# Nanobody design against a Roadblock/LAMTOR2 domain-containing protein

Target sequence: MADLNSSCAELVGNVNDALGAAVVDLSSGLLLAAHHTVPYFTQSYLDAVAAAAVDMFRGKTITTVEQLLANQRGTAVQNSIKEVQMSTEHTYHFMSVIPGKENCLLVLITGRKANLGMGWSSLRTALPNVASMCP

Starting nanobody, numbered sequentially along the chain: QVQLQESGGGLVEAGGSLRLSCLGSGLDFPNIRMGWFRQAPGKEREFVASISASGDRTNYADSVKGRFTISRDNAKNTVYLQMSSLKPEDTAVYYCAGNDRQGSAVWGQGTQVTVSS

The predicted pose of the binder on its target:
């Protein structure tokens, strides 16, 4: 597999009850790649989900906390959130900053029948290949 | 067929201005975020600016804040980058970016901006 879209497709295929996967550029909010199996994942919906992810990892709320920690510790604290697990009524969201690519985020979305441990294991197994293709 | 086509690049003296345009075709343009990136020789591609689908939210790299303005005209499927107070450090190939209906990134071929001192 030679591109990010193929990596997203492979990740979705490897996880039971997977709905989609995406790579997000945290600096811009743009999707670098995506693959999904559900018709209601419109472009407007995916853009909103990507924007929400950027807010979680880089938004003012977290940067305010990071600044307070930096002041108390006497050292810089930036980009400290590396992973987020989010459960909604109908879905699980697995989100990880890609090692070595600080502004790239891999997202896996599943239904609630997915196994959380397998979701994380599959996402983490995909990280090296995804990392090699991120800017 | 999905395409992004940049235009408006060129040679300009430091302190000058340029306006880049990016025409999209085959995209769901009114419903996608659009962005500009740039790549100087020997450097990685870097974020410059982005704009929400409706145009009501913009974001800029620190190095261009106050000098560059991103805008869009959804009726014309076009996004713009107005560049002012240009510096030699702004010399790069500028790329427009968006997404196709499958969520895959779409990049233009790039337009060269060269700022001479």
């Amino acid at each position: 597999m030679a591109d990010l879209n193929s990596s997203c497709a492979e990740l979705v295929g490897n996880v039971n009850d997977a709905l989609g996967a995406a790579v997000v550029d945290l600096s811009s909010g743009l999707l670098l790649a995506a693959h999904h199996t559900v018709p209601y994942f419109t472009q407007s919906y995916l853009d909103a989900v990507a924007a929400a992810a950027v807010d979680m990892f880089r938004g003012k709320t977290i940067t305010t906390v990071e600044q307070l920690l930096a002041n108390q510790r006497g050292t810089a604290v930036q980009n400290s959130i590396k992973e987020v697990q989010m459960s909604t009524e109908h879905t699980y969201h697995f989100m990880s900053v890609i090692p070595g690519k600080e502004n790239c985020l891999l997202v896996l979305i599943t239904g609630r029948k997915a196994n959380l441990g397998m979701g994380w294991s599959s996402l983490r197994t995909a990280l090296p290949n995804v990392a090699s293709m991120c800017p | 067929q999905v395409q992004l086509q940049e235009s408006g690049g060129g040679l300009v003296e430091a302190g000058g201005s340029l306006r880049l345009s990016c025409l999209g075709s085959g995209l769901d343009f009114p419903n996608i975020r659009m962005g500009w990136f740039r790549q100087a020789p020997g450097k990685e591609r870097e974020f410059v600016a982005s704009i929400s689908a409706s145009g009501d939210r913009t974001n800029y790299a620190d190095s261009v804040k106050g000098r560059f303005t991103i805008s869009r005209d959804n009726a014309k499927n076009t996004v713009y980058l107005q560049m002012s107070s240009l510096k030699p450090e702004d010399t790069a190939v500028y790329y427009c970016a968006g997404n196709d209906r499958q969520g895959s990134a779409v990049w233009g071929q790039g337009t060269q901006v060269t700022v001479s001192s």

All structures and binding outcomes here were computed, and experiments might show something different.

## Histidine in place of Arg33, tyrosine in place of Ser104

With histidine at binder position 33 (CDR1) and tyrosine at 104 (CDR3), predicted binding was weaker than that of the template, meaning the best design so far, here the starting nanobody. Neither molecule could be placed reliably on the target, so contacts offered no explanation.

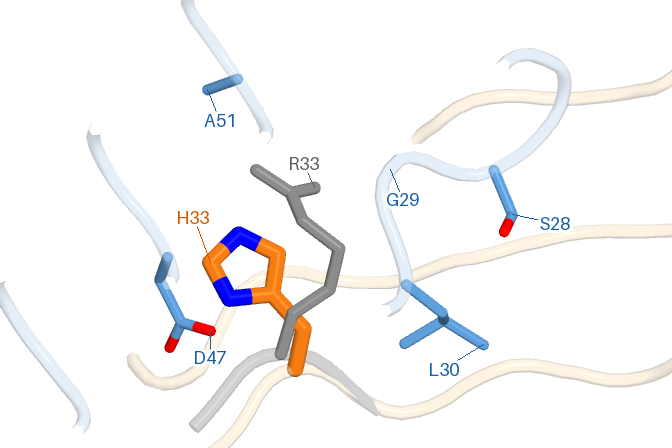
Histidine in place of Arg33 with target Gly29, Leu30 and Asp47, showing the old side chain in gray, the new in orange and target residues in blue. Here and below, any dashes link polar atoms that lie close in one sampled model; some don't hold up in repeat predictions, and the text doesn't count them.

## Threonine in place of Asp28

Threonine at binder position 28 was predicted to be detrimental. It removed a negative charge from CDR1, but the binding mode stayed uncertain and the cause was unclear.

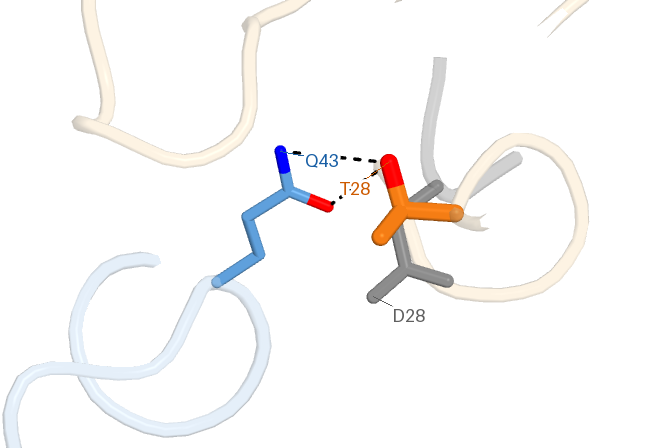
Threonine in place of Asp28, with target Gln43.

## Leucine in place of Arg33, histidine in place of Asp100

The variant with Leu33 and His100 performed worse than the template in the model. Charges were lost from both CDR1 and CDR3, and with no dependable complex, neither change could be singled out.

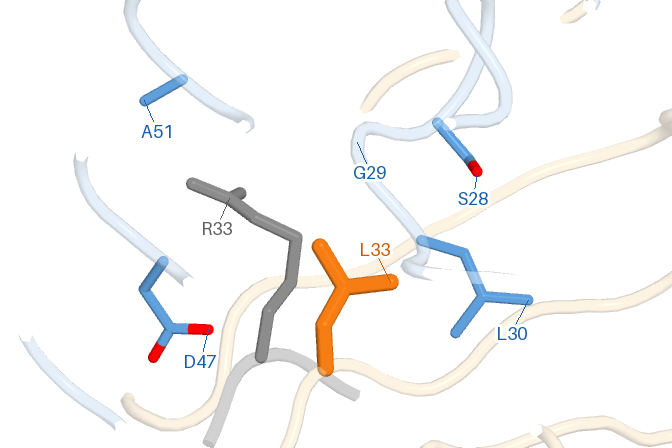
Leucine in place of Arg33, with target Gly29, Leu30 and Asp47.

## Asparagine in place of Gly98

Asparagine at binder position 98 produced looser predicted binding. A side chain at the base of CDR3 may have restricted the loop, though there was no trustworthy placement to check this against.

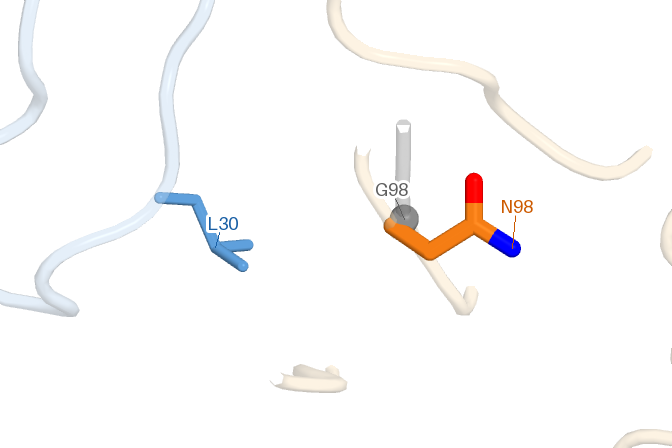
Asparagine in place of Gly98, with target Leu30.

## Tryptophan in place of Arg101

Set against the template, the Trp101 variant was computed to be weaker. A large aromatic group replaced a flexible, charged one in CDR3, and the nanobody's position remained unresolved.

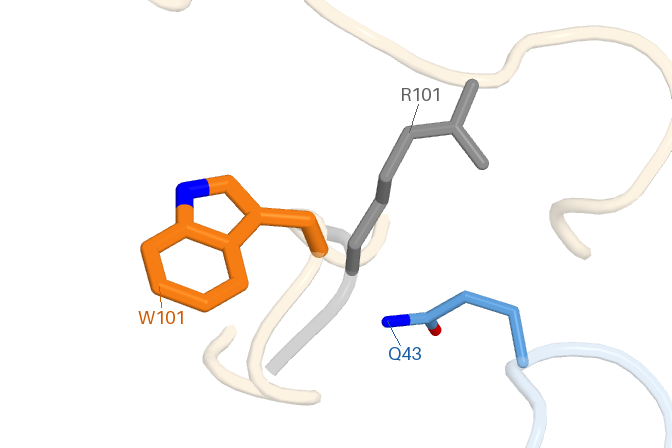
Tryptophan in place of Arg101, with target Gln43.

## Histidine in place of Arg101

Following the change to His101, the target was expected to be bound about as well as by the template, which was retained. The complex was still uncertain, but the result suggested that this CDR3 position did not need a full positive charge, and that tryptophan's cost lay elsewhere, perhaps in its bulk.

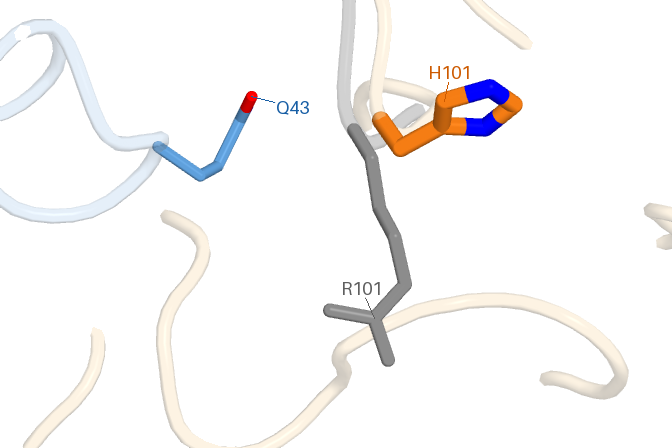
Histidine in place of Arg101, with target Gln43.

## Glycine in place of Ser104, valine in place of Ala105

Predicted binding of the variant with Gly104 and Val105 was stronger than the template's, and both CDR3 changes were carried forward. A well-defined complex now emerged. Val105 rested against Leu32 in a target strand, while Gly104 grazed target Asn5, Leu31, Leu32 and Ala33. Valine offered leucine more nonpolar surface than alanine could, and glycine may have allowed a closer approach, but their contributions were not separated.

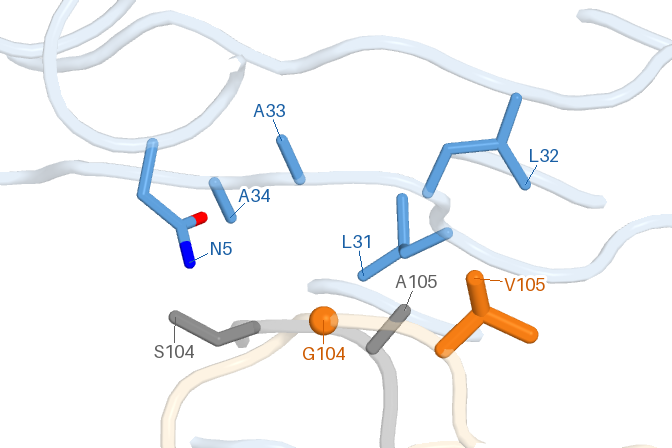
Glycine in place of Ser104 and valine in place of Ala105, with target Asn5 and Leu31 through Ala34.

## Proline in place of Asn59

The model judged proline at binder position 59 beneficial, and this variant became the template. Like the asparagine, it only brushed Ser27 in a target loop. The gain appeared nearby in CDR2, where binder Arg57 formed a salt bridge with Asp55 on a target helix. Proline restricts the backbone and may have helped position that arginine.

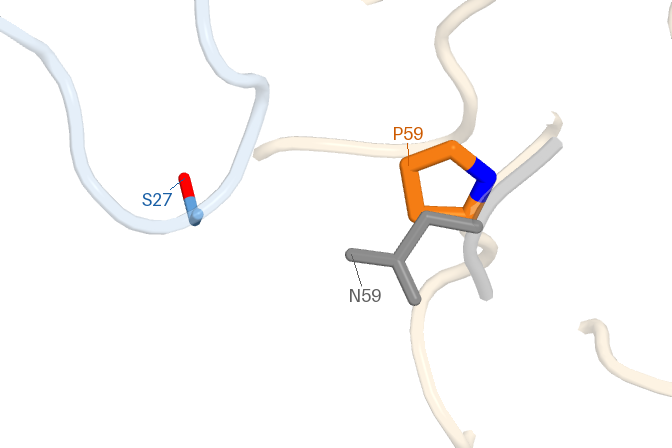
Proline in place of Asn59, with target Ser27.

## Lysine in place of Arg33, alanine in place of Gly104

The variant with Lys33 and Ala104 was predicted to perform far worse than the template. Binder Arg33 had lain against target Gly29 and Leu30 and formed a salt bridge with Asp47, while Gly104 had skimmed Asn5 and Leu31 through Ala34. Afterwards, no reliable binding mode remained. Lysine kept the charge but lacked arginine's flat, hydrogen-bonding guanidinium group. That may have mattered, although the added methyl group at 104 could also have contributed.

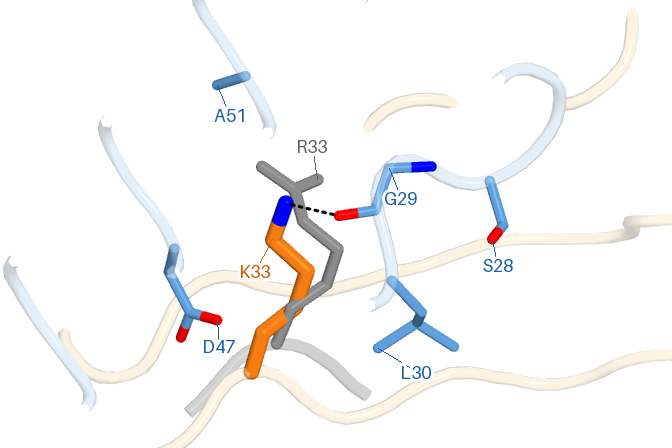
Lysine in place of Arg33, with target Gly29, Leu30 and Asp47.

## Histidine in place of Ser50

Histidine at binder position 50, in CDR2, gave much looser computed binding. Ser50 had nestled against target Ser28 and hydrogen-bonded to its backbone. With histidine, the model could no longer settle on a complex. A ring probably did not fit where a small hydroxyl group had reached the target loop.

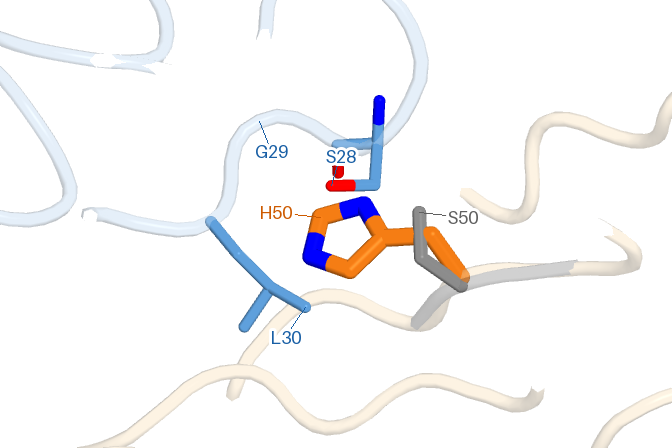
Histidine in place of Ser50, laid onto the template's pose, with target Ser28, Gly29 and Leu30.

## Serine in place of Arg33, leucine in place of Asn99

Relative to the template, the variant with Ser33 and Leu99 was predicted to be much weaker. Its placement became uncertain. Serine could not reproduce Arg33's salt bridge to target Asp47. In CDR3, Asn99 had pressed against target Leu31 and hydrogen-bonded to its backbone, a bond that leucine's side chain cannot make. Either loss could have accounted for the result.

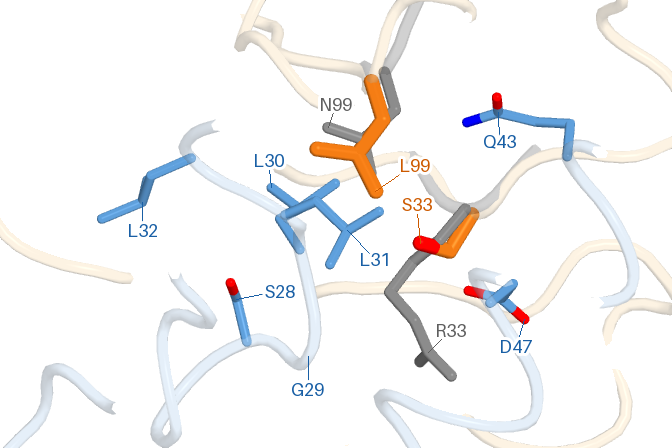
Serine in place of Arg33 and leucine in place of Asn99, laid onto the template's pose, with target Ser28 through Leu32, Gln43 and Asp47.

## Aspartate in place of Gly98, arginine in place of Gln102

With Asp98 and Arg102 in CDR3, the target was expected to be bound far less well. Binder Gly98 had made only light contact with target Leu30, and Gln102 with Ala34, yet the variant had no dependable binding mode. Aspartate beside a leucine may have been a poor match, and the earlier asparagine also hinted at limited room at 98, but Arg102's share was unknown.

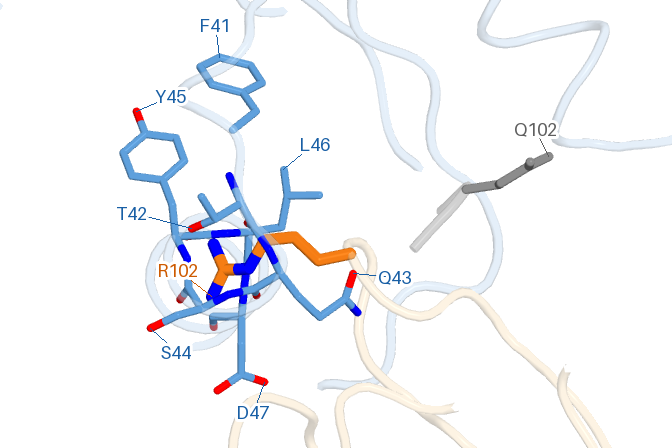
Arginine in place of Gln102, laid onto the template's pose, with target Phe41 through Asp47.

## Leucine in place of Gly104

The Leu104 variant's modelled binding was far weaker than the template's. The leucine leaned on target Asn5, but glycine's light contacts with Leu31 through Ala34 were gone. The bulky side chain may have held CDR3 away from that stretch, so a firmer local contact did not mean a better interface.

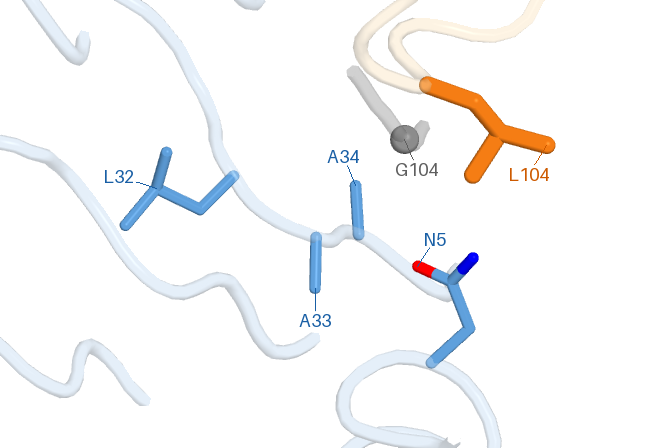
Leucine in place of Gly104, with target Asn5, Leu32, Ala33 and Ala34.

## Serine in place of Ile32

Serine at binder position 32 was predicted to be highly beneficial, and it was carried forward. In CDR1, isoleucine had simply rested against Gln43 on a target helix, whereas serine hydrogen-bonded to it. The backbones of binder Asn31, Asn99 and Asp100 also gained hydrogen bonds to Gln43. Glutamine's amide can both donate and accept such bonds, and the smaller, polar serine probably let CDR1 and CDR3 close around it.

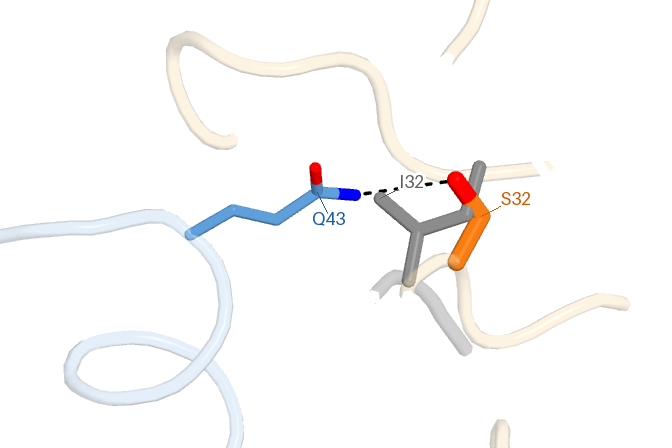
Serine in place of Ile32, with target Gln43.

## Threonine in place of Ser50

In the model, the Thr50 variant performed far worse than the new template. Threonine preserved both the packing against target Ser28 and the hydrogen bond to its backbone, and binder Arg33 gained a bond to that backbone too. However, binder Asn31 lost its backbone bond to Gln43. The extra methyl group may have shifted the fit, consistent with histidine's result, although the contacts did not fully explain so large a drop.

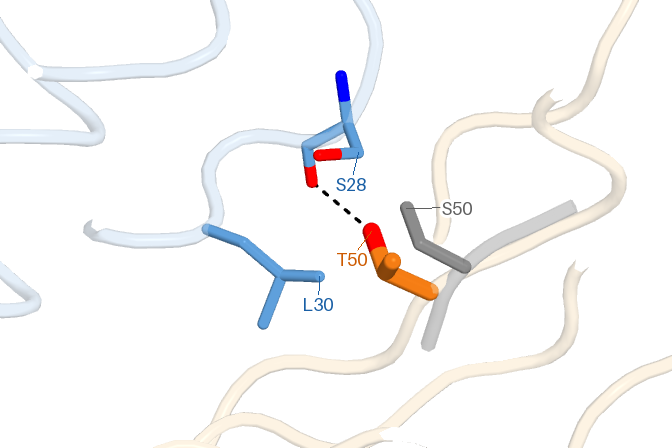
Threonine in place of Ser50, with target Ser28 and Leu30.

## Glutamine in place of Arg101, valine in place of Gly104

Gln101 and Val104 together produced predicted binding equivalent to the template's, and were not adopted. Binder position 101 still only brushed target Gln43. Valine kept glycine's light contact with Leu31 and added one with Asn5. Glycine was thus not essential in this setting. Valine's shorter reach compared with leucine, the accompanying glutamine or the presence of Ser32 might have explained the tolerance.

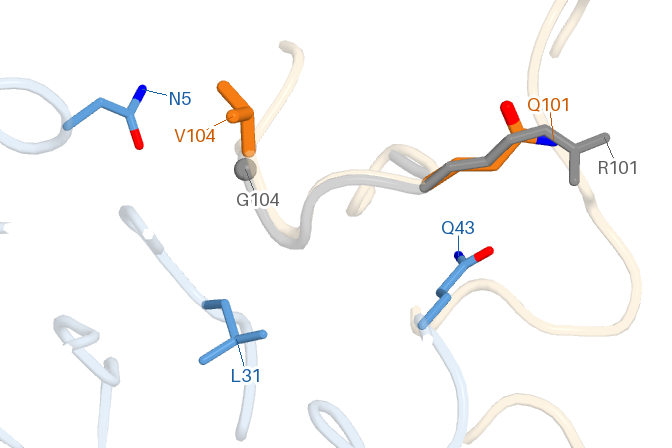
Glutamine in place of Arg101 and valine in place of Gly104, with target Asn5, Leu31 and Gln43.

## The best design and what the target favored

The best design combined Ser32, Pro59, Gly104 and Val105. It had a confidently modelled interface and was predicted to bind far better than the starting nanobody.

Final sequence: QVQLQESGGGLVEAGGSLRLSCLGSGLDFPNSRMGWFRQAPGKEREFVASISASGDRTPYADSVKGRFTISRDNAKNTVYLQMSSLKPEDTAVYYCAGNDRQGGVVWGQGTQVTVSS

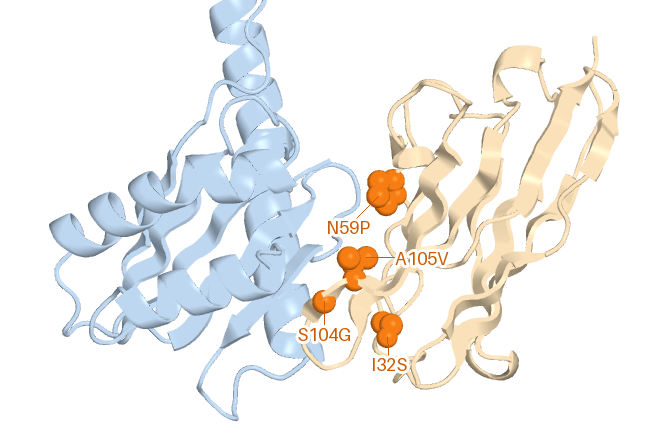
The whole final complex, with the target pale blue, the binder pale orange and side chains differing from the start as orange spheres.

The predictions favored a small, polar side chain at binder position 32, where serine joined the backbones of Asn31, Asn99 and Asp100 in hydrogen-bonding to target Gln43. They also favored arginines facing the target's helical aspartates: Arg33 with Asp47, and Arg57 with Asp55, a pairing that appeared with Pro59.

The target's loop and adjoining strand called for both polar and nonpolar partners. Binder Ser50 and Asn99 hydrogen-bonded to the backbones of target Ser28 and Leu31, respectively. Framework Phe37 covered target Leu30, framework Phe47 lay against Ser27 and Ser28, and Val105 met Leu32.

The predictions argued against enlarging binder Ser50, even to threonine, and against leucine at 104. On the less certain evidence of the starting design, they disfavored threonine at 28, asparagine at 98 and tryptophan at 101. Every variant that replaced Arg33 or Asn99 also fared worse, so the predictions favored keeping both, although neither was changed alone.